Side-chain edits in an antibody Fv against ArsD

The target is the arsenical resistance operon trans-acting repressor ArsD of Escherichia coli.

Target sequence (residues cited without a prefix): MKMLTVFDPAMCCSTGVCGSDVDQVLVNFSADVQWLKGRGVQIERYNLAHEPMSFVENEKAKAFLEASGAEGLPLLLLDGETVMAGRYPKRAELARWFGIPLEKVGLASTSCCGGKTSCC

Starting Fv (heavy chain H: and light chain L:, each numbered sequentially): VH: EVQLVQSGAEVKKPGSSVKVSCKASGGTFNKYSFSWVRQAPGQGLEWMGGIFPILGITNYAQKFQGRVTITADESTSTAYMELSSLRSEDTAVYYCARQKLKRQVTDPSVVSWGQGTLVTVSS VL: NFMLTQPHSVSESPGKTVTISCTRSSGNIGDFDVYWYQQRPGSAPTTVIYRNDKRPSGVPDRFSGSIDSSSNSASLTISGLKTEDEADYYCQSEGLGIVEMVFGGGTKLTVL

Predicted structure:
Amino acid sequence: MKMLTVFDPAMCCSTGVCGSDVDQVLVNFSADVQWLKGRGVQIERYNLAHEPMSFVENEKAKAFLEASGAEGLPLLLLDGETVMAGRYPKRAELARWFGIPLEKVGLASTSCCGGKTSCC
Amino acid sequence: EVQLVQSGAEVKKPGSSVKVSCKASGGTFNKYSFSWVRQAPGQGLEWMGGIFPILGITNYAQKFQGRVTITADESTSTAYMELSSLRSEDTAVYYCARQKLKRQVTDPSVVSWGQGTLVTVSS
Amino acid sequence: NFMLTQPHSVSESPGKTVTISCTRSSGNIGDFDVYWYQQRPGSAPTTVIYRNDKRPSGVPDRFSGSIDSSSNSASLTISGLKTEDEADYYCQSEGLGIVEMVFGGGTKLTVL
Repeated sequence: MKMLTVFDPAMCCSTGVCGSDVDQVLVNFSADVQWLKGRGVQIERYNLAHEPMSFVENEKAKAFLEASGAEGLPLLLLDGETVMAGRYPKRAELARWFGIPLEKVGLASTSCCGGKTSCC
Repeated sequence: EVQLVQSGAEVKKPGSSVKVSCKASGGTFNKYSFSWVRQAPGQGLEWMGGIFPILGITNYAQKFQGRVTITADESTSTAYMELSSLRSEDTAVYYCARQKLKRQVTDPSVVSWGQGTLVTVSS
Repeated sequence: NFMLTQPHSVSESPGKTVTISCTRSSGNIGDFDVYWYQQRPGSAPTTVIYRNDKRPSGVPDRFSGSIDSSSNSASLTISGLKTEDEADYYCQSEGLGIVEMVFGGGTKLTVL
């Protein structure tokens, strides 16, 4: 089974709700992570402010920080290989990475042709 | 126990700079973060900034941004804080604080304090 | 950002118990570790509680820490008060930034 490893920037928590501030991107991603965990996907998340040694001990995360700085986070590894940096994936991207059918992700308002060339 | 030994007291004129050192013993220097915390006479503790030496990452309190520089020297196991453009309000005891970097949020991470360095800014 | 609010002073007699509160203004007190420091006059702070309720080696078991999510606060409790416990006490939470420390305003404990 594929494993997703997420190196989060320094922030108050992974839920996106810390104190009075709400980061909707983080709220959405946290919900998507729970959706994947419900399907048996292994996901690990590390926060730079609270788990810095996990960054130091991962060769890809350490090299990424040395090259791009903390401002380049988040960093996402799928089975140890970089698949995204600098933003969080949408549910459809996660579904594709794990081979989950796209019709189950509820994107009806944004899809016009479902991959056919005759529509968009 | 970790021992943090800071440099001695200093008397400075307004407009000058001060650089305080904090020499750490015990443990691997790069496995710790270092913070600088000051205390003006009769006042509480005030975080100024800190450093992750192994990653070279610093963070400064907004109040001190532009006046404070925090550095670390692994070869001597010493952290430094330099405060520029000194004024009388900067008269305080300056502490270093050291904390082991966590791998997991549940890791034990006791904060250790240096003895403090009195910096007096007077005309 | 958030603030930690402590009473300015508390007092109690030797042998009695005192509780010092530390209330967080926003966010959840339990999301990040809370520390307690003792500072005697003329001395550096020393850690008496880490990770909400843990004592460093050498700290007497009459010092205890707790978290109360319903009041969004941490507490330091000192039982069997001794005159040597007279000091300033600071709570501190991990801040939102890297290596950031957020301190309470401090509480002067008087033992009379």

All structures and binding effects described here are computed predictions, not measurements.

1. Predicted affinity following the edit of L:leucine 96 to glycine turns out higher. The leucine, in CDR-L3, only grazes Ala10 and Met11, while glycine also brushes Cys12 and Ala49, although L:Ile98 stops resting on Ala49. Shedding an underused side chain may let the loop settle more comfortably. This candidate becomes the incumbent, the design on which further edits build.

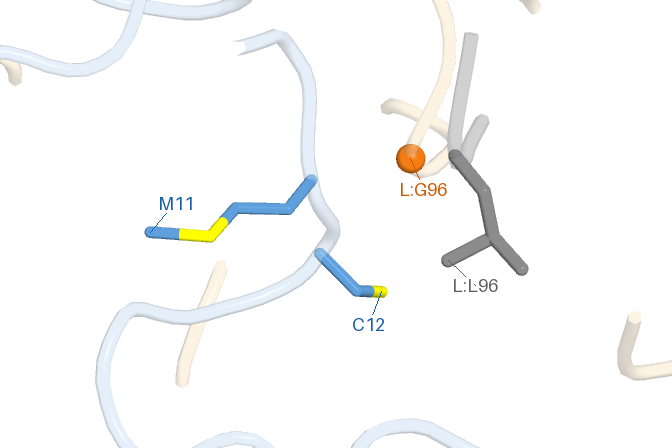
L:leucine 96 to glycine near Met11 and Cys12, with the old side chain gray, the new orange and target residues blue. The close-ups each come from a single predicted structure, whose polar contacts are dashed; the discussion ignores those that don't recur across predictions.

2. Predicted affinity for the candidate with H:leucine 55 to tryptophan, H:leucine 101 to glutamate and L:glycine 95 to histidine goes down sharply. In the incumbent, H:Leu55 lies against Val56 and Leu65, H:Leu101 covers Pro52 and Met53, and L:Gly95 skims His50. The candidate cannot be placed reliably. Added bulk or a charge against nonpolar residues could each be responsible.

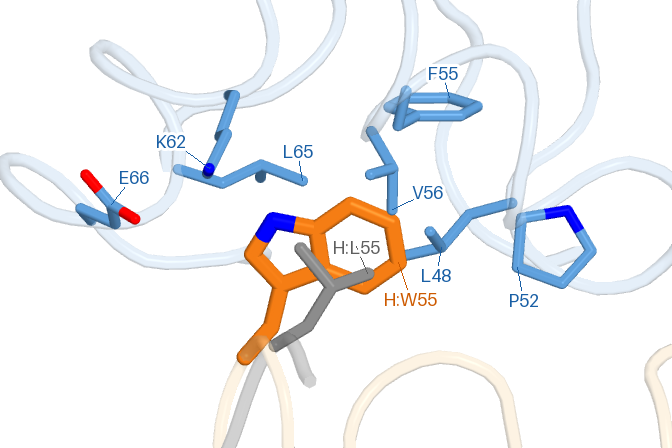
H:leucine 55 to tryptophan, with Val56, Lys62 and Leu65.

3. The complex bearing H:phenylalanine 52 to tryptophan, H:leucine 55 to phenylalanine and H:valine 105 to lysine is predicted to be looser than the incumbent's. Both larger CDR-H2 residues keep their partners, with H:Trp52 adding Leu48 and H:Phe55 adding the target's Phe55 and Lys62. H:Lys105 meets His50 instead of Glu51. The binder shifts and H:Arg103 loses its backbone hydrogen bond to Ser54, so the extra packing may come at the cost of overall fit.

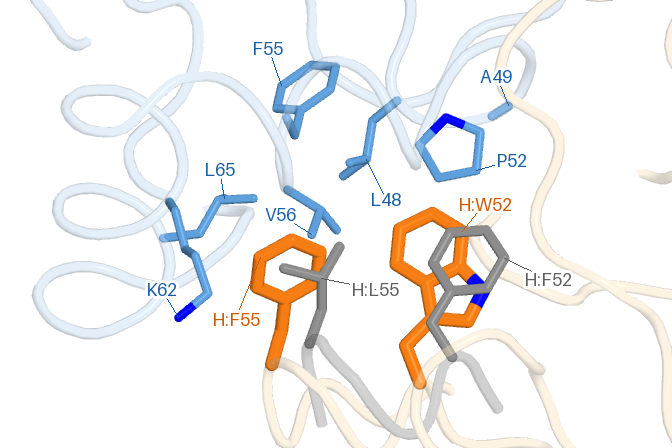
H:leucine 55 to phenylalanine and H:phenylalanine 52 to tryptophan, with Leu48, Pro52, Val56 and Leu65.

4. With L:isoleucine 98 to methionine, the modelled interaction loses strength against the incumbent. Both side chains rest on Ala10 and Leu48, so the contacts do not explain the loss. Flexible methionine may cost more to hold in place.

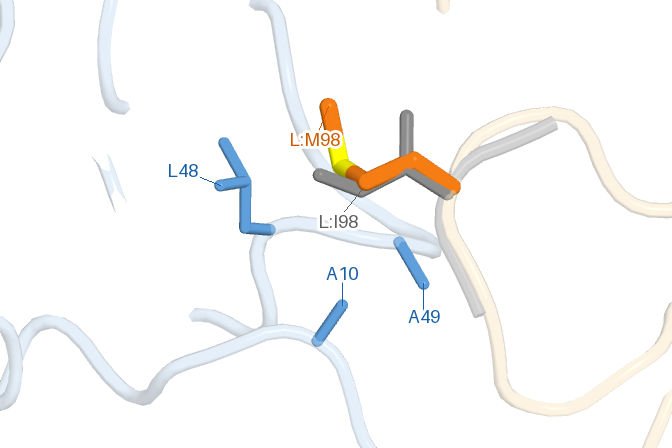
L:isoleucine 98 to methionine beside Ala10, Leu48 and Ala49.

5. For L:glycine 97 to leucine, computed affinity is far lower than the incumbent's. The glycine only brushes Ala49, and no dependable binding arrangement emerges with leucine. This part of CDR-L3 may need glycine's small size or backbone freedom.

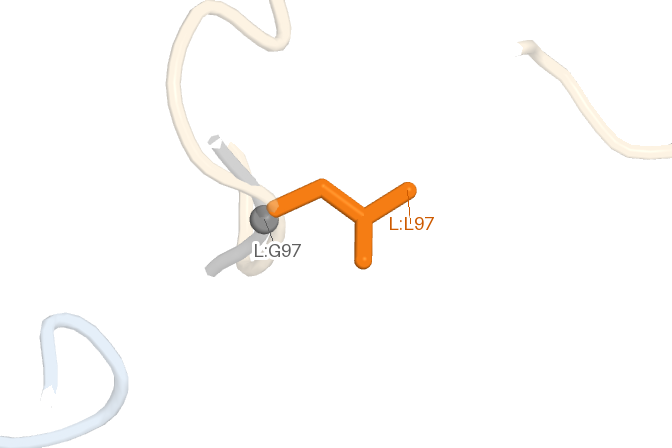
L:glycine 97 to leucine, with the old binder laid onto the new pose.

6. The candidate with L:serine 26 to phenylalanine is predicted to bind about as strongly as the incumbent, which stays. The CDR-L1 serine has no steady partner, whereas the ring lies on Cys18 and Gly19. Contacts appear elsewhere too, but L:Phe32 leaves Cys12 and L:Ile98 leaves Ala10, so gains and losses may cancel.

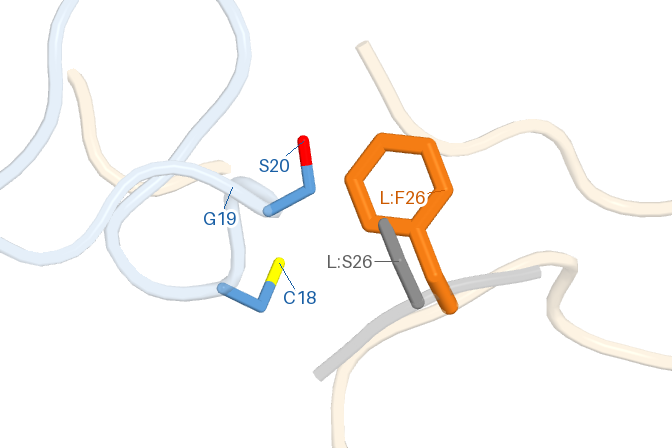
L:serine 26 to phenylalanine near Cys18, Gly19 and Ser20.

7. Predicted affinity following H:leucine 55 to valine turns out lower. Leucine reaches the helical residues Val56 and Leu65, while valine merely grazes Lys62 and Glu66. Valine seems too short for this nonpolar patch, even with H:Ile57 now meeting Leu65.

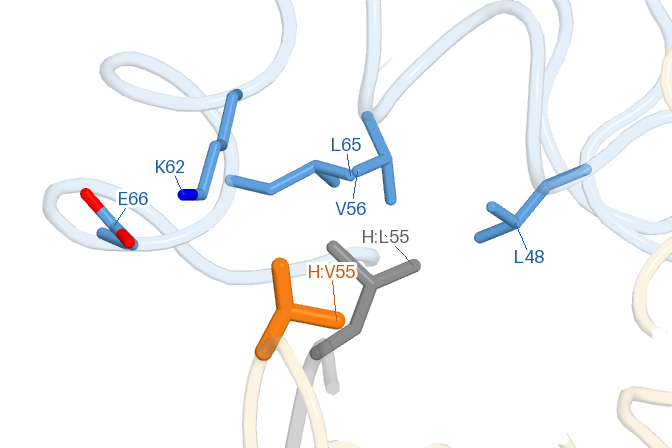
H:leucine 55 to valine, with Val56, Lys62, Leu65 and Glu66.

8. Predicted affinity for L:isoleucine 98 to leucine goes down steeply. Isoleucine sits against Ala10 and Leu48, but its isomer yields no trustworthy placement. Together with the methionine result, this suggests that the position needs isoleucine's shape, branched next to the backbone, as well as its hydrophobicity.

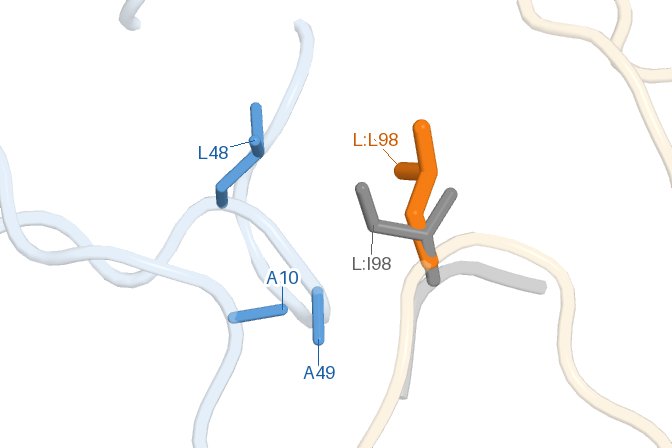
L:isoleucine 98 to leucine beside Ala10, Leu48 and Ala49.

9. The complex bearing H:isoleucine 54 to valine, H:glutamine 104 to arginine and L:phenylalanine 32 to asparagine is predicted to be tighter than the incumbent's. H:Val54 keeps the contact with Val56, and H:Arg104 brushes Glu44 and Tyr46 as well as Glu51. Where L:Phe32 leans on Cys12 and His50, the asparagine amide hydrogen-bonds to the Cys12 backbone and to His50. L:Arg24 and L:Ser26 gain bonds to the backbones of Cys18 and Ser20, and L:Phe2 meets Cys12. Polar partners plausibly suit these target loops, though no edit can be credited alone. All three enter the incumbent.

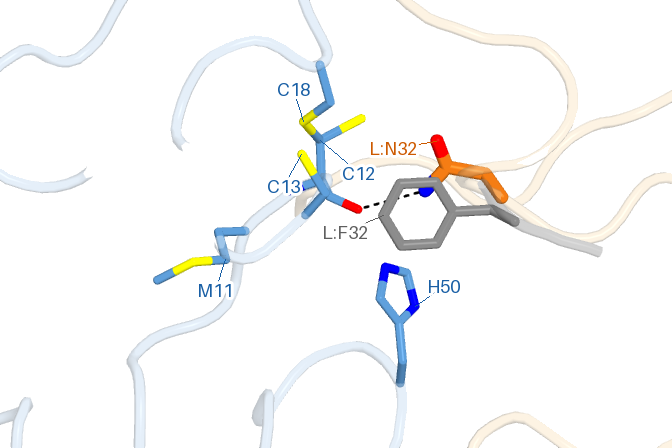
L:phenylalanine 32 to asparagine, with Cys12, Cys13 and His50.

10. With L:aspartate 31 to leucine, L:glycine 96 to valine and L:glycine 97 to glutamine, the modelled interaction loses much of its strength. The incumbent's L:Gly96 makes a main-chain hydrogen bond with Met11, but valine lies against Ser14 and Cys18 instead. L:Leu31 trades Cys13 for Cys120, and L:Gln97 only skims Met11. The binder shifts, perhaps because replacing both glycines reshapes CDR-L3.

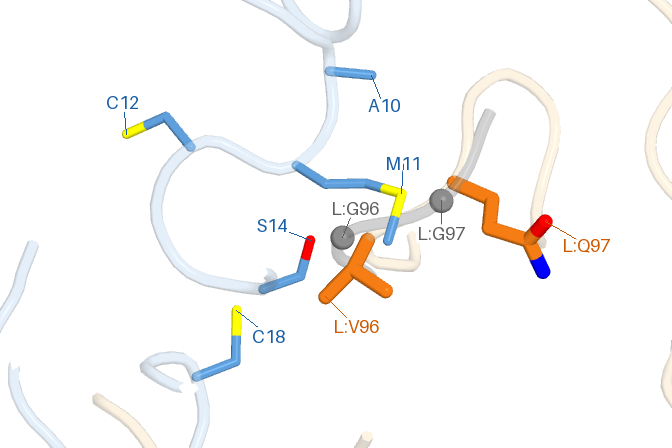
L:glycine 96 to valine and L:glycine 97 to glutamine, with Met11, Ser14 and Cys18.

11. For H:leucine 55 to isoleucine, L:glycine 97 to alanine and L:isoleucine 98 to leucine together, computed affinity is far lower than the incumbent's. H:Ile55 scarcely reaches Val56 and Leu65, L:Ala97 adds no packing, and L:Leu98 exchanges Ala10 for Ala49. The salt bridge from H:Arg103 to Glu57 also disappears. L:Leu98, damaging alone in candidate 8, may account for much of this.

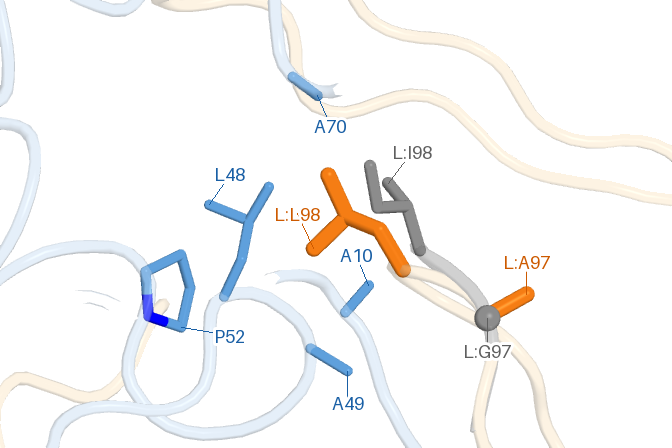
L:isoleucine 98 to leucine and L:glycine 97 to alanine, with Ala10, Leu48 and Ala49.

12. The candidate with L:asparagine 28 to serine is expected to be neither a clearly stronger nor a weaker binder. Neither residue holds a steady contact with ArsD, which may explain the tolerance despite some reshuffling elsewhere. The incumbent keeps asparagine.

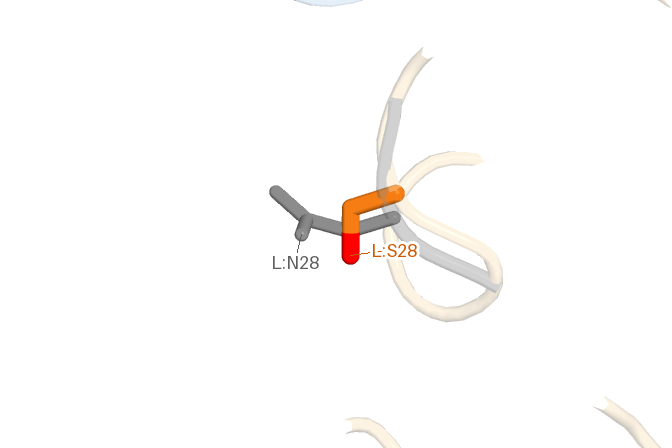
L:asparagine 28 to serine, with no target residue near enough to draw.

13. Predicted affinity following H:arginine 104 to tryptophan turns out lower. Both CDR-H3 residues lightly touch Tyr46 and Glu51, but tryptophan loses Glu44, and the bond from L:Ser26 to Ser20 also goes. A positive charge near two glutamates may help even without close packing.

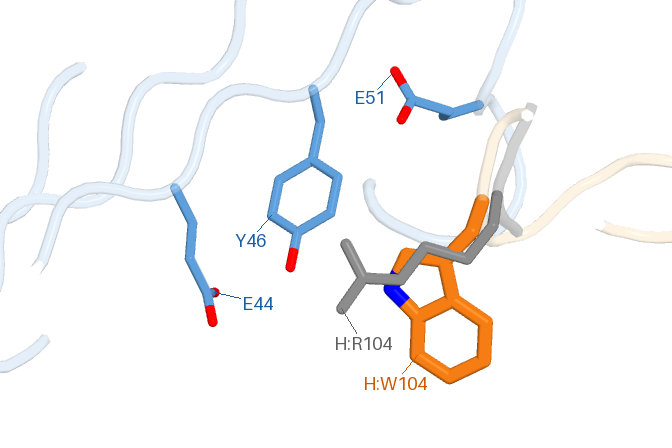
H:arginine 104 to tryptophan near Glu44, Tyr46 and Glu51.

14. Predicted affinity for L:glycine 96 to proline goes down. Proline keeps the main-chain bond with Met11 and adds packing against Cys12, but L:Phe2 loses Cys12 and L:Ser26 loses Ser20. As with leucine and valine, a side chain here seems to cost more than it supplies.

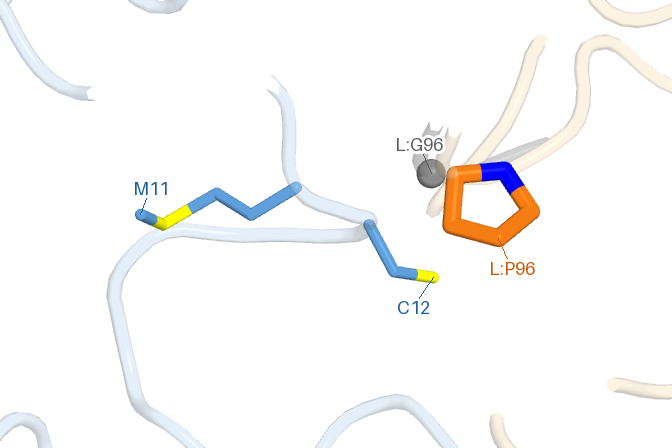
L:glycine 96 to proline beside Met11 and Cys12.

15. The complex bearing H:lysine 102 to methionine, L:serine 26 to histidine and L:glycine 27 to valine is predicted to be far looser than the incumbent's. H:Met102 preserves the main-chain bond with Met53. L:His26 bonds to Gly19 instead of Ser20, L:Val27 grazes only Gly19, and L:Arg24 and L:Asn32 lose their bonds to the target backbone. Disturbance of CDR-L1 is a plausible cause, though the edits are not separated.

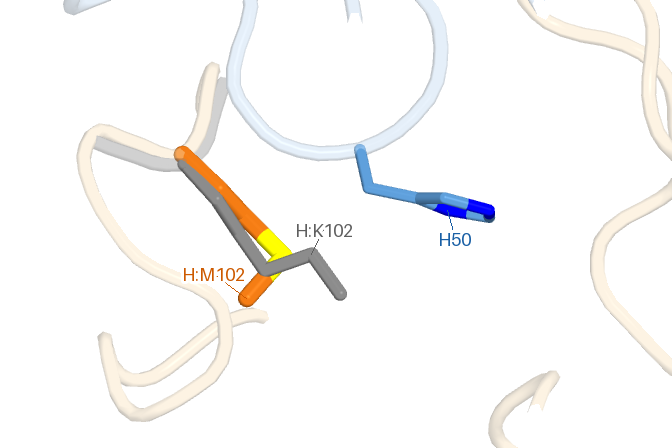
H:lysine 102 to methionine near His50.

16. With H:arginine 103 to tyrosine, L:aspartate 31 to phenylalanine and L:glycine 96 to proline, the modelled interaction loses strength against the incumbent. Tyrosine rests on Met53 and Glu57 but lacks arginine's salt bridge to Glu57 and backbone bond to Ser54. L:Phe31 trades Cys13 for Cys12 and Cys18. The missing charge may matter, but L:Pro96, again against Cys12, is already unfavorable alone.

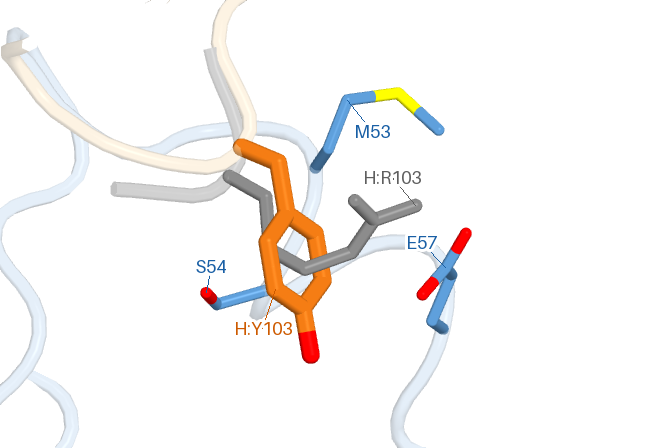
H:arginine 103 to tyrosine, with Met53, Ser54 and Glu57.

17. For H:isoleucine 57 to leucine, computed affinity is higher than the incumbent's. Isoleucine hardly reaches Leu48 and Ala70, whereas leucine settles against both, although L:Ile98 loses Ala10. Branching farther from the CDR-H2 backbone probably fits this nonpolar surface better. The edit is carried forward.

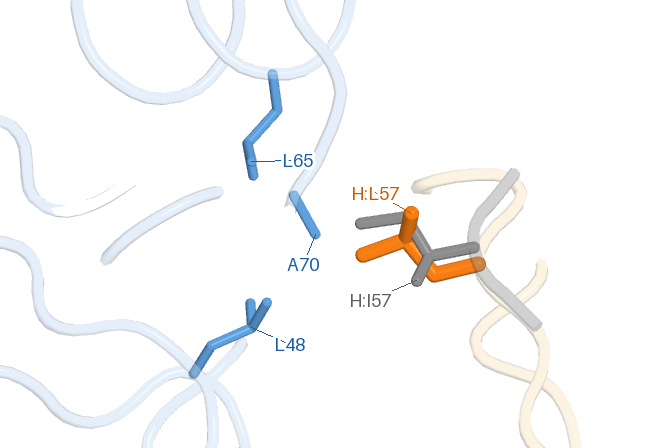
H:isoleucine 57 to leucine, with Leu48, Leu65 and Ala70.

18. The candidate with H:valine 105 to proline is predicted to bind about as well as the incumbent. Both compact side chains lie against Glu51, and added contacts with His50 elsewhere bring no clear benefit. Valine stays.

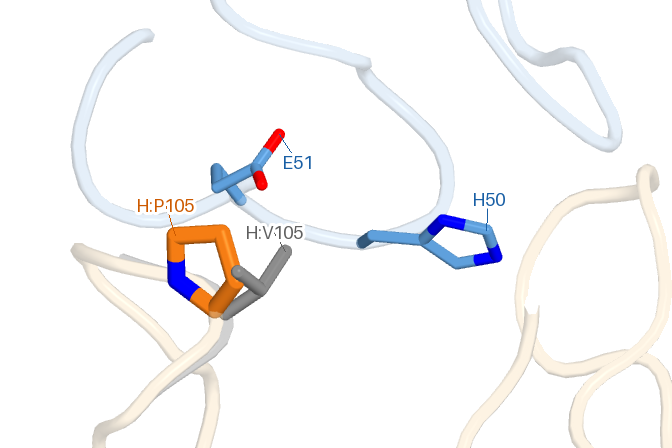
H:valine 105 to proline beside His50 and Glu51.

19. Predicted affinity following H:phenylalanine 52 to isoleucine turns out higher. Either residue covers Pro52. Elsewhere H:Arg103 gains packing against Met53, while L:Arg24 loses its bond to Cys18. These contacts do not clearly explain the gain, though a smaller side chain may ease the fit. This candidate becomes the incumbent.

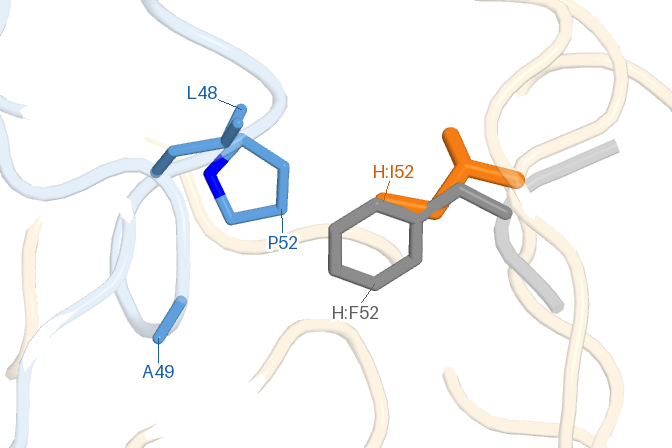
H:phenylalanine 52 to isoleucine, with Leu48, Ala49 and Pro52.

Candidate 19 is the best overall, with a confidently modelled interface and far better predicted binding than the start. It carries H:Ile52, H:Val54, H:Leu57, H:Arg104, L:Asn32 and L:Gly96.

Final sequence: VH: EVQLVQSGAEVKKPGSSVKVSCKASGGTFNKYSFSWVRQAPGQGLEWMGGIIPVLGLTNYAQKFQGRVTITADESTSTAYMELSSLRSEDTAVYYCARQKLKRRVTDPSVVSWGQGTLVTVSS VL: NFMLTQPHSVSESPGKTVTISCTRSSGNIGDNDVYWYQQRPGSAPTTVIYRNDKRPSGVPDRFSGSIDSSSNSASLTISGLKTEDEADYYCQSEGGGIVEMVFGGGTKLTVL

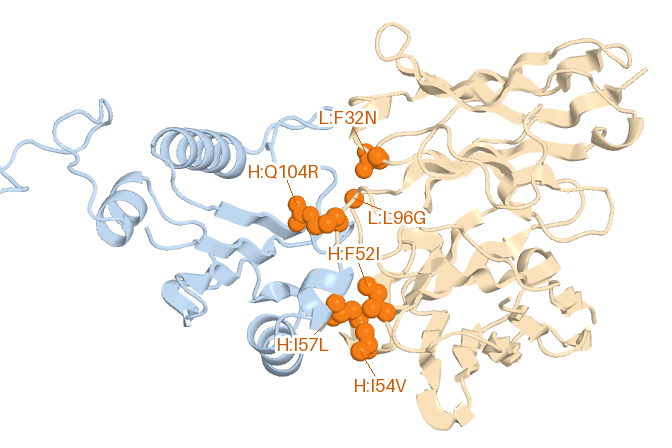
The final complex, with ArsD pale blue, the binder pale orange and side chains that differ from the start as orange spheres.

Against ArsD, the predictions favor medium-sized aliphatic side chains on the nonpolar surface of Leu48, Pro52, Met53, Val56 and Leu65. H:Ile52, H:Val54, H:Leu55, H:Leu57, H:Leu101 and L:Ile98 supply them, and shape matters enough that leucine and isoleucine are not interchangeable. At the acidic residues they favor positive charge, with H:Arg103 pairing with Glu57 and H:Arg104 with Glu51. Around Cys12 and His50 they favor hydrogen-bonding side chains, L:Asn32 and L:Glu94, supported by main-chain bonds from L:Gly96 to Met11 and from H:Lys102 to Met53.

L:Asn28 and H:Val105 tolerate the modest edits tried. The predictions argue against replacing L:Gly96, L:Gly97 or L:Ile98, shortening H:Leu55, exchanging the CDR-H3 arginines for aromatic rings, or adding bulk merely to touch more of the target.